Researcher: What is the target, and where does the binder sit?

Modeller: It is an IS5 family transposase from Enterobacteriaceae, possibly a single domain. The binder, a nanobody, covers several strands and neighbouring loops. All structures and outcomes here are computed rather than measured.

Researcher: The target sequence is: TRGEIAHLVIDSTGLKVFGEGEWKVRKHGKERRRIWRKLHLAVDSNTHEVVCADLSLNNVTDSEAFPGLIRQTHRKIRAAAADGAYDTRLCHDELSRKKISALIPPRKGAGYWPGEYADRNRAVANQRLSGSNARWK

The starting nanobody, numbered sequentially rather than by an antibody scheme, is: QVQLVESGGGLVRTGGSLRLSCAASGSISNGYLMKWYRQAPGLQREWIATILLSGITIYASSVEGRFTGSRENEETVYLYLNNLEPEDTAVYYCEVYDVLRNLRYWGQGTQVTVSS

Co-folded model of the target and the binder:
């Protein structure tokens, strides 16, 4: 069996995905148009293995897709890194429940959250003191 | 079918820098991962970097802090090699991984030689 994942990187991108016959036929129904999708990945940064992959409709936000993505694996994960699109209560709650360290930058102008978000709120405080958003790419 | 051509290799002194590039013969969609590998004489091929869908790059520990990967556009990625050491001497390869189709394409490699 595969061992523990020390550092997982979460990434996504929008894609045009063609359904069967949709691009080449203007027959009927607007349901047969091409459909934009998002491809979501979780990659083990040490082994470069794609651990999880999921395809969603374009209207699903990155944070909404995240719990389902991470649940595709039963391996223990020590830390997960993602961009600020994942700085939501949904993502932080899922990571906390699985005891995964969240390496997610607060969005520019982020506020503090009441409750058990001390680590995330510390990151907000640090961001305000630095005055820079350059730390995340 | 995607064809890949690596370039930018050469002879450089210890401490020097090079920029490698990997150019595709067609459009590489943003649904592809771009990876860099290297193979030194007598050794197994070693993964060194993956440029993710959005351009975020992950690195092997042996090169982190010295090498930087980037995606220029849908056809080209770069690998910047800094503070080169003789142990970095190898043929450097790029790979395109089409995640949805689980298909991999390789280039023919570019030689990097680091003299002491």
């Amino acid at each position: 069996t595969r061992g523990e994942i020390a550092h997982l990187v979460i990434d996504s991108t929008g894609l045009k995905v063609f359904g069967e016959g949709e691009w080449k036929v203007r027959k009927h129904g607007k349901e047969r148009r091409r459909i934009w999708r998002k491809l979501h990945l979780a990659v083990d940064s040490n082994t470069h293995e794609v651990v999880c992959a999921d395809l969603s409709l374009n209207n699903v936000t990155d944070s909404e897709a995240f719990p389902g993505l991470i649940r595709q694996t039963h391996r223990k994960i020590r830390a997960a890194a993602a961009d600020g699109a994942y700085d939501t209560r949904l993502c932080h709650d899922e990571l906390s429940r699985k005891k995964i360290s969240a390496l997610i930058p607060p969005r520019k102008g982020a506020g503090y959250w009441p409750g058990e978000y001390a680590d995330r709120n510390r990151a907000v405080a640090n961001q305000r003191l630095s005055g820079s958003n350059a730390r995340w790419k | 079918q995607v064809q890949l051509v690596e370039s930018g290799g050469g002879l450089v002194r210890t401490g020097g820098s090079l920029r490698l590039s990997c150019a595709a013969s067609g459009s590489i969609s943003n649904g592809y991962l771009m990876k860099w590998y290297r193979q030194a004489p007598g050794l197994q091929r070693e993964w060194i970097a993956t440029i993710l869908l959005s351009g975020i790059t992950i690195y092997a520990s042996s090169v982190e802090g010295r090498f930087t990967g980037s995606r220029e556009n849908e056809e080209t990625v770069y690998l910047y090699l800094n503070n080169l050491e003789p142990e970095d001497t190898a043929v450097y390869y790029c790979e395109v991984y089409d995640v949805l189709r689980n298909l991999r394409y390789w280039g023919q490699g570019t030689q990097v030689t680091v003299s002491s």

Tell me plainly whether arginine in place of the binder's Ile58 helps or harms binding.

Modeller: It is predicted to harm it. In CDR2, isoleucine rests against target Ser45; arginine hydrogen-bonds to that serine and reaches Val9. However, binder Leu33 and Leu52 lose their respective contacts with target Leu41 and Val43, which may outweigh the new bond.

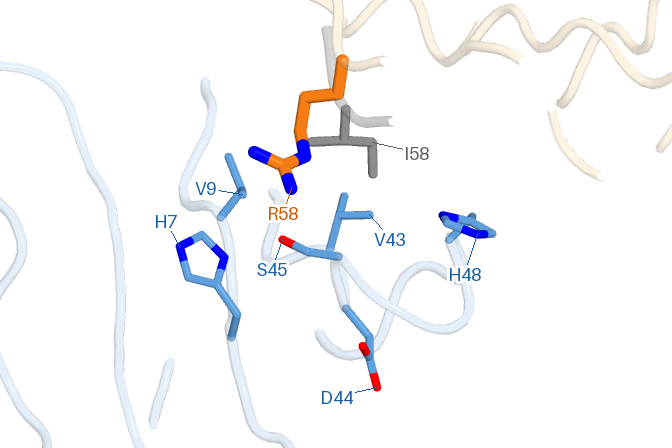
Arginine (orange) in place of Ile58 (gray), with target residues including Val9, Val43 and Ser45 in blue. Only one of the repeated predictions is pictured each time, with dashes for its possible hydrogen bonds; some don't hold up in repeat predictions, and the text doesn't count them.

Researcher: Are asparagine in place of Gly31 and isoleucine in place of Leu33 worth it?

Modeller: Probably not; binding is predicted to fall. Both lie in CDR1. Asparagine packs against target Leu15, which glycine only grazes, and isoleucine keeps the contact with target Leu41. Binder Lys35 shifts its hydrogen bond to the backbone of target His48. Neither change can be blamed alone.

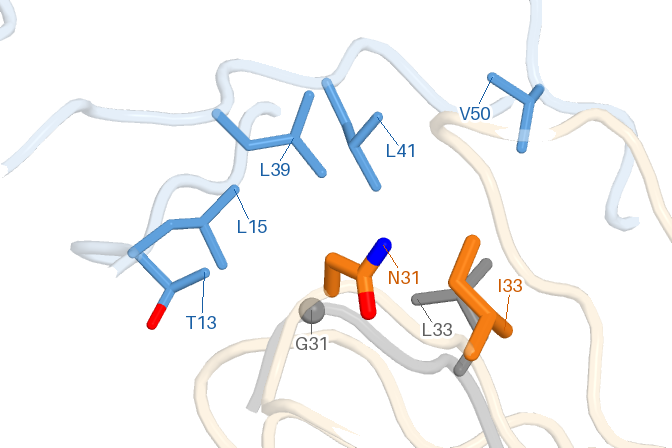
Asparagine in place of Gly31 and isoleucine in place of Leu33, with target Leu15 and Leu41.

Researcher: Tell me whether alanine in place of Ser54 affects binding.

Modeller: It seems to: predicted binding weakens. This CDR2 serine hydrogen-bonds to target Asp11 through both backbone and hydroxyl. Alanine loses both bonds, suggesting that the carboxylate needs a donor here.

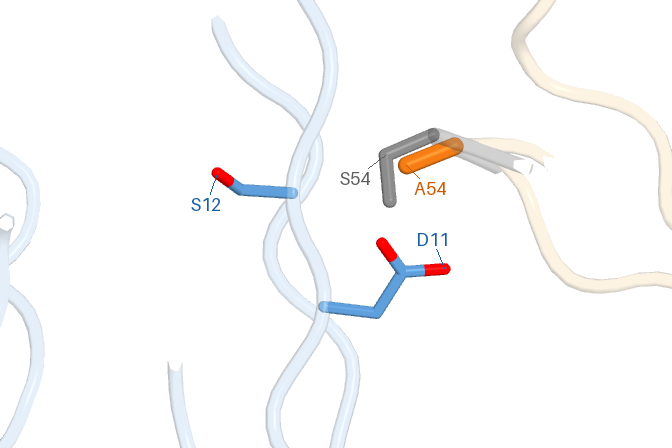
Alanine in place of Ser54, with target Asp11 and Ser12.

Researcher: Would phenylalanine in place of Leu53 leave the nanobody binding any differently?

Modeller: Yes, more strongly in the prediction, and this mutant becomes the incumbent. The CDR2 residue keeps its backbone bond to target Asp11 and its packing against Ser12, Thr13, Leu39 and Leu41, and now also presses against Asp11. The broader ring probably covers these strands better, although binder Leu52 loses target Val43.

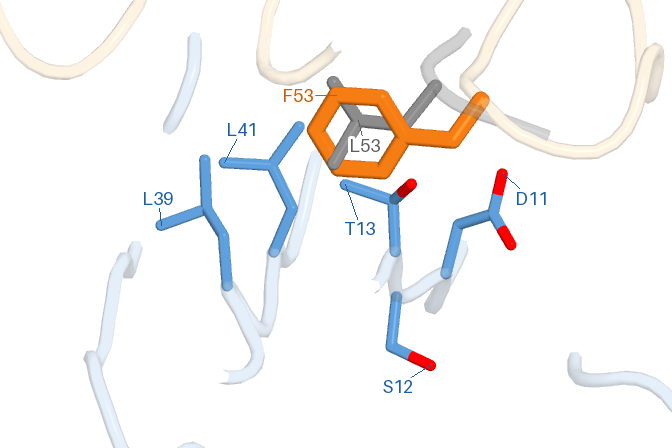
Phenylalanine in place of Leu53, with target Asp11, Thr13, Leu39 and Leu41.

Researcher: Do aspartate in place of Ser54 and alanine in place of Leu100 help or harm?

Modeller: They harm predicted binding greatly, and the mutant cannot be reliably placed. Aspartate would plausibly repel target Asp11, the serine's partner, while alanine shortens a CDR3 side chain that lies against target Leu39. Either could contribute.

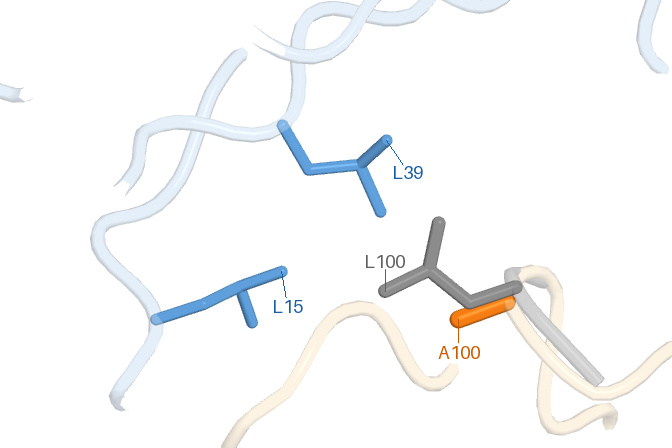
Alanine in place of Leu100, laid onto the earlier design's pose, with target Leu15 and Leu39.

Researcher: I'm thinking about isoleucine in place of Phe53 with phenylalanine in place of Tyr97. Worth it?

Modeller: Probably not; a large fall in binding is predicted. Isoleucine keeps the backbone bond but stops packing against target Asp11 and Ser12. In CDR3, phenylalanine settles against target Val50, which tyrosine only brushes. Losing the ring at 53 is a plausible cause, though it is not isolated.

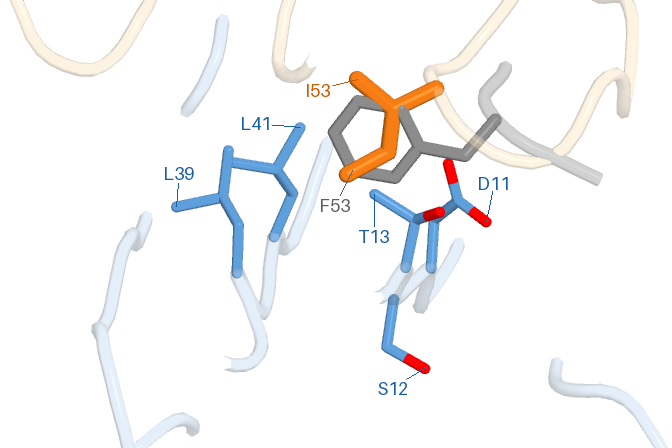
Isoleucine in place of Phe53, with target Asp11, Ser12 and Thr13.

Researcher: Do threonine in place of Leu33 and serine in place of Lys35 affect binding?

Modeller: They seem to: predicted binding improves, and both join Phe53 in the incumbent. The smaller CDR1 residues give up most contact with target Leu41 and the bond to His48. Instead, binder framework Tyr37 hydrogen-bonds to that histidine, and binder Tyr97 meets target Val50. Trimming may let these tyrosines approach.

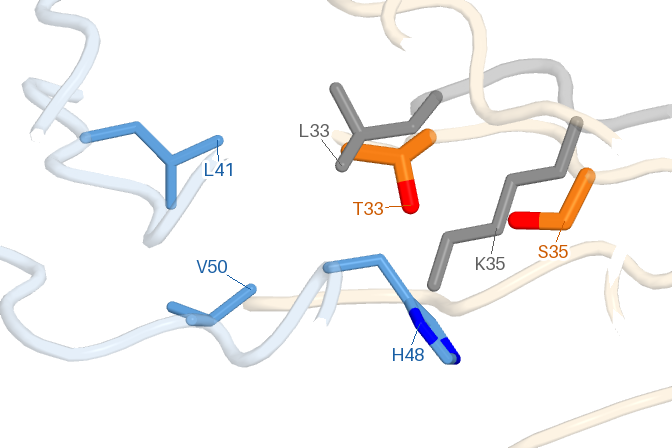
Threonine in place of Leu33 and serine in place of Lys35, with target Leu41, His48 and Val50.

Researcher: Would asparagine in place of Ser29 and alanine in place of Val99 make it bind differently from the incumbent?

Modeller: Yes, more weakly, as modelled. In CDR1, asparagine skims target Leu15 and Lys16, where serine has no lasting contact. In CDR3, valine packs against target Leu39 and Leu41, whereas alanine hardly reaches Leu41. The lost hydrophobic contact may matter more, but the changes come together.

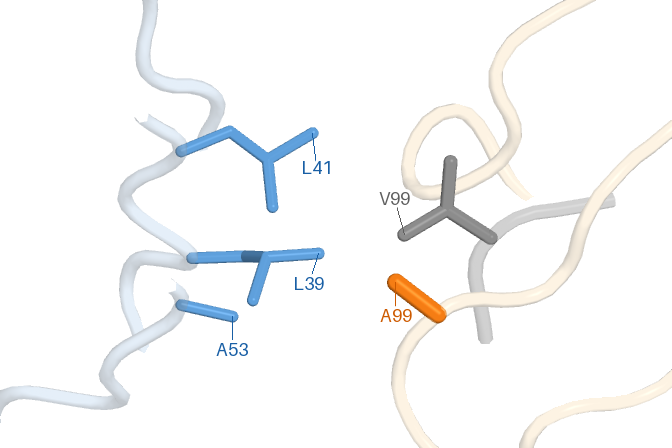
Alanine in place of Val99, with target Leu39 and Leu41.

Researcher: Does asparagine in place of Thr50 help or harm?

Modeller: It harms predicted binding. Either CDR2 residue only grazes target His48, with asparagine also brushing Val43. The damage may be indirect: binder Tyr37 loses its bond to the histidine, and binder Ile58 shifts from there to target Val43.

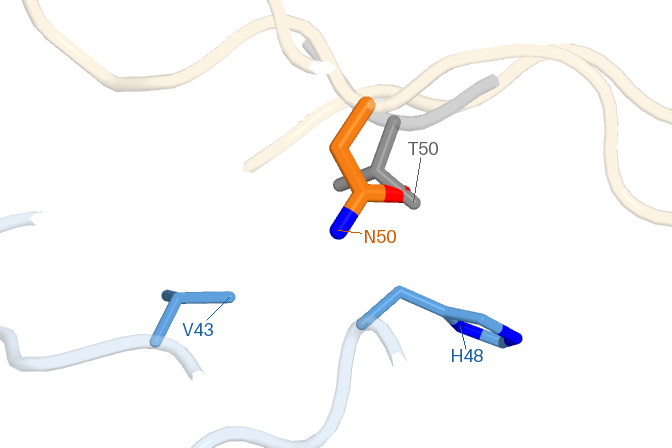
Asparagine in place of Thr50, with target Val43 and His48.

Researcher: Is tyrosine in place of Gly31 worth it?

Modeller: Probably not; binding is expected to fall. Tyrosine turns faint contacts with target Leu15 and Leu39 into packing, so contacts don't explain the loss. Perhaps CDR1 needs a backbone shape that glycine adopts more easily.

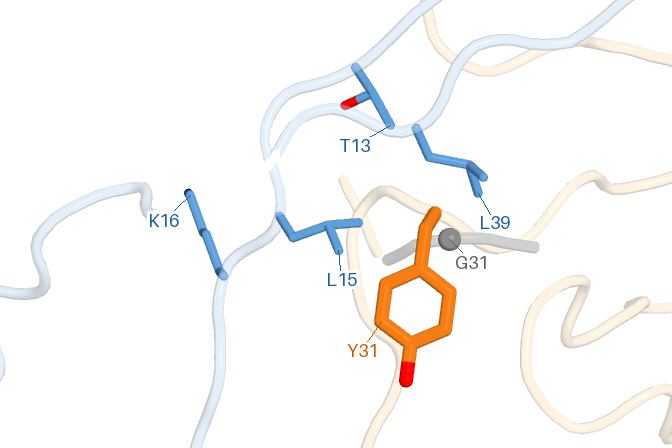
Tyrosine in place of Gly31, with target Leu15 and Leu39.

Researcher: Tell me whether valine in place of Gly31 and phenylalanine in place of Tyr97 affect binding.

Modeller: They seem to: predicted binding weakens sharply. Valine leans on target Leu15 and phenylalanine keeps target Val50. But binder Asn30 loses its hydrogen bonds to target Thr13 and Gly14, and binder Tyr37 loses target His48. Branched valine may distort CDR1, though the missing tyrosine hydroxyl could also matter.

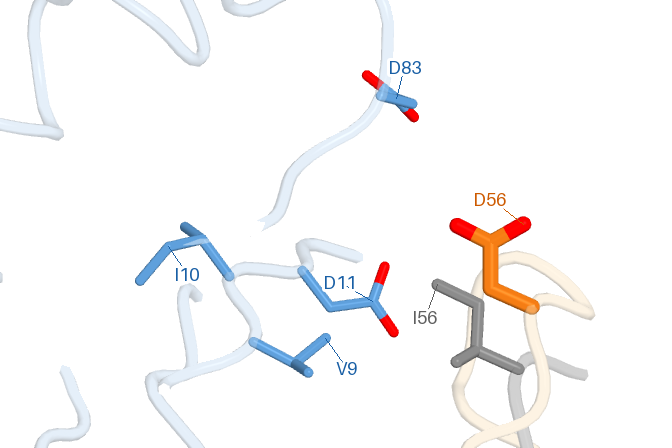
Aspartate in place of Ile56, with target Val9, Asp11 and Asp83.

Researcher: That pair belongs later in the order. Would the next mutant, with aspartate in place of Ile56, bind any differently?

Modeller: Yes, far more weakly in the prediction, with no dependable placement. This CDR2 isoleucine lightly touches target Val9, Ile10 and Asp11. A carboxylate there may be repelled by Asp11 and suit the hydrophobic neighbours poorly.

Researcher: Would leucine in place of Thr33 make it bind differently?

Modeller: No, essentially no differently in the prediction, so threonine stays. Leucine restores packing against target Leu41 without benefit. This suggests that the earlier paired gain comes mainly from serine in place of Lys35.

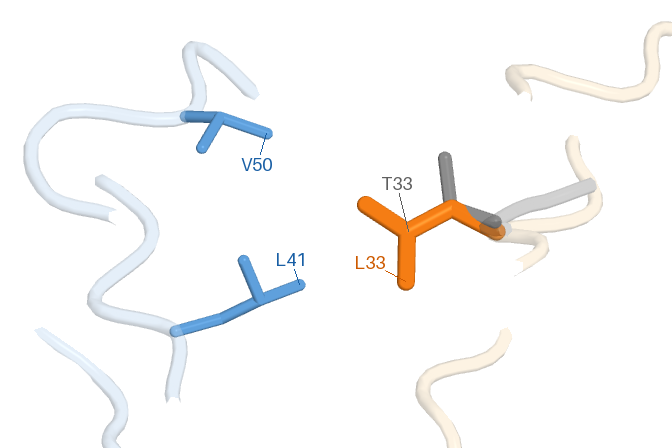
Leucine in place of Thr33, with target Leu41 and Val50.

Researcher: Do leucine in place of Phe53 and glycine in place of Ile56 help or harm?

Modeller: They harm predicted binding greatly. Leucine gives up packing against target Asp11 and Ser12, and glycine loses the light contacts with target Val9, Ile10 and Asp11. Leucine already compares poorly with phenylalanine here, and glycine may add to the cost by loosening CDR2.

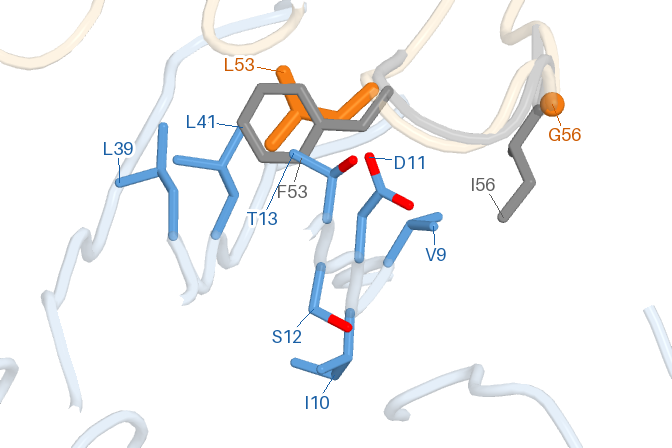
Leucine in place of Phe53 and glycine in place of Ile56, with target Val9, Asp11 and Ser12.

Researcher: Is glycine in place of Leu100 worthwhile?

Modeller: Probably not; binding is predicted to fall. Leucine covers target Leu39 and Leu55, and glycine reaches neither. Binder Asn30 also loses its bond to target Thr13. This patch appears to need hydrophobic bulk from CDR3.

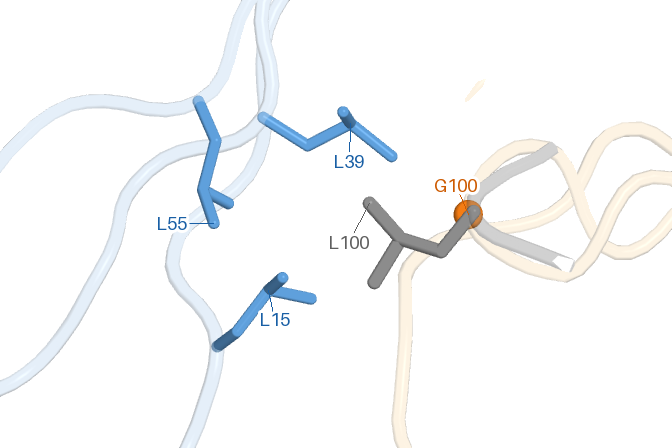
Glycine in place of Leu100, with target Leu39 and Leu55.

Researcher: Now, in their proper turn, do valine in place of Gly31 and phenylalanine in place of Tyr97 affect binding?

Modeller: They seem to: the predicted fall is large, with the hydrogen bonds from binder Asn30 and Tyr37 lost as described. Every mutant replacing Gly31 gains packing against target Leu15 yet fares worse.

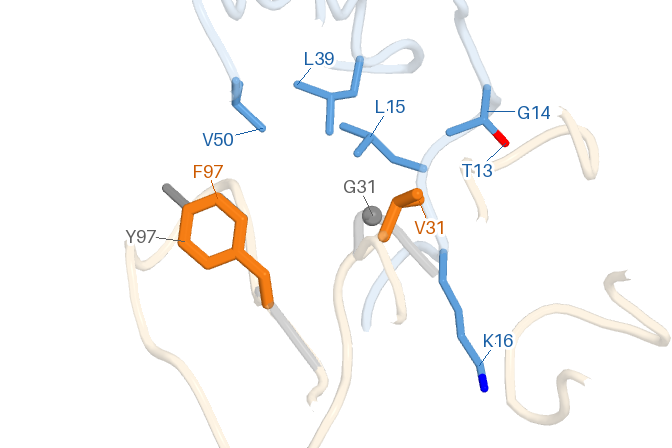
Valine in place of Gly31 and phenylalanine in place of Tyr97, with target Thr13, Gly14, Leu15 and Val50.

Researcher: Would valine in place of Ile56 leave binding any different?

Modeller: No real difference is predicted, so isoleucine stays. Valine brushes only target Val9, but remains branched and nonpolar, which appears sufficient.

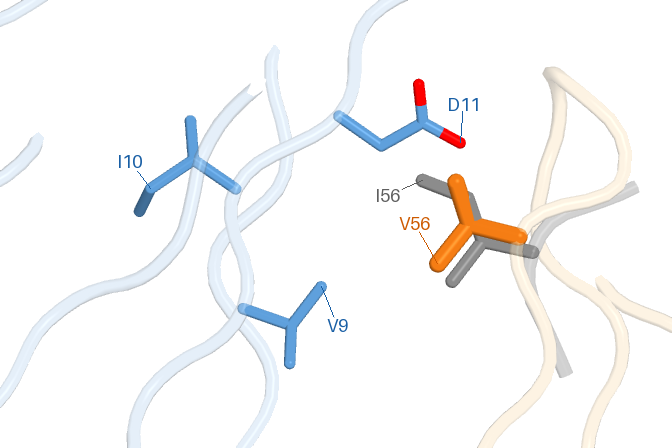
Valine in place of Ile56, with target Val9, Ile10 and Asp11.

Researcher: Tell me plainly whether tyrosine in place of Ser54 helps or harms.

Modeller: It harms predicted binding greatly. Both hydrogen bonds to target Asp11 disappear. Tyrosine has a hydroxyl, but its ring probably holds it too far out and crowds the site.

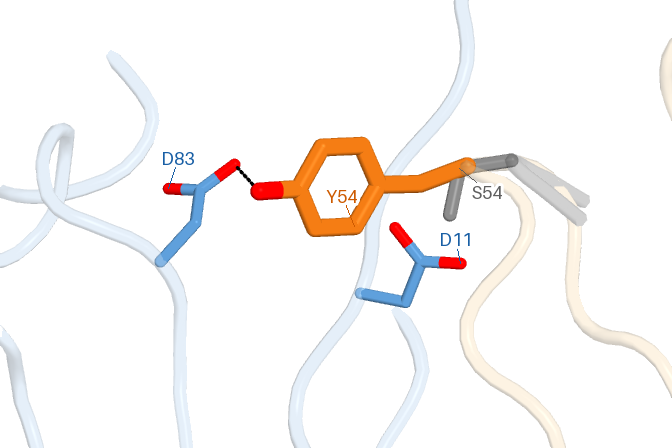
Tyrosine in place of Ser54, with target Asp11 and Asp83.

Researcher: Which design is best overall?

Modeller: The one with phenylalanine in place of Leu53, threonine in place of Leu33 and serine in place of Lys35. It is predicted to bind better than the start, with moderate confidence in its interface. Its sequence is: QVQLVESGGGLVRTGGSLRLSCAASGSISNGYTMSWYRQAPGLQREWIATILFSGITIYASSVEGRFTGSRENEETVYLYLNNLEPEDTAVYYCEVYDVLRNLRYWGQGTQVTVSS

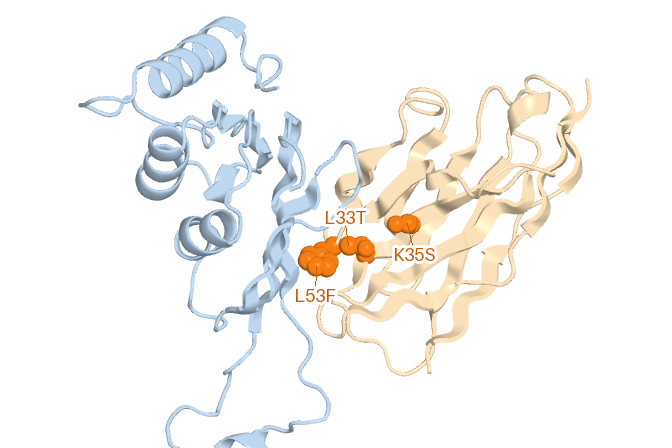
The final complex, with the target pale blue, the binder pale orange and the changed side chains as orange spheres.

Researcher: What does this target want from a binder?

Modeller: The predictions favor a CDR2 with an aromatic ring at 53 across the target's strands, a small donor at 54 for target Asp11, and a branched nonpolar residue at 56. They favor hydrophobic binder Val99 and Leu100 over target Leu39, Leu41 and Leu55, and a small residue at 35, with binder Tyr37 bonding to target His48. Binder Gly31, Thr50 and Ile58 are best kept, while 33 accepts leucine or threonine. They disfavor negative charge near target Asp11, bulk at 54, and trimming the hydrophobic CDR3 side chains.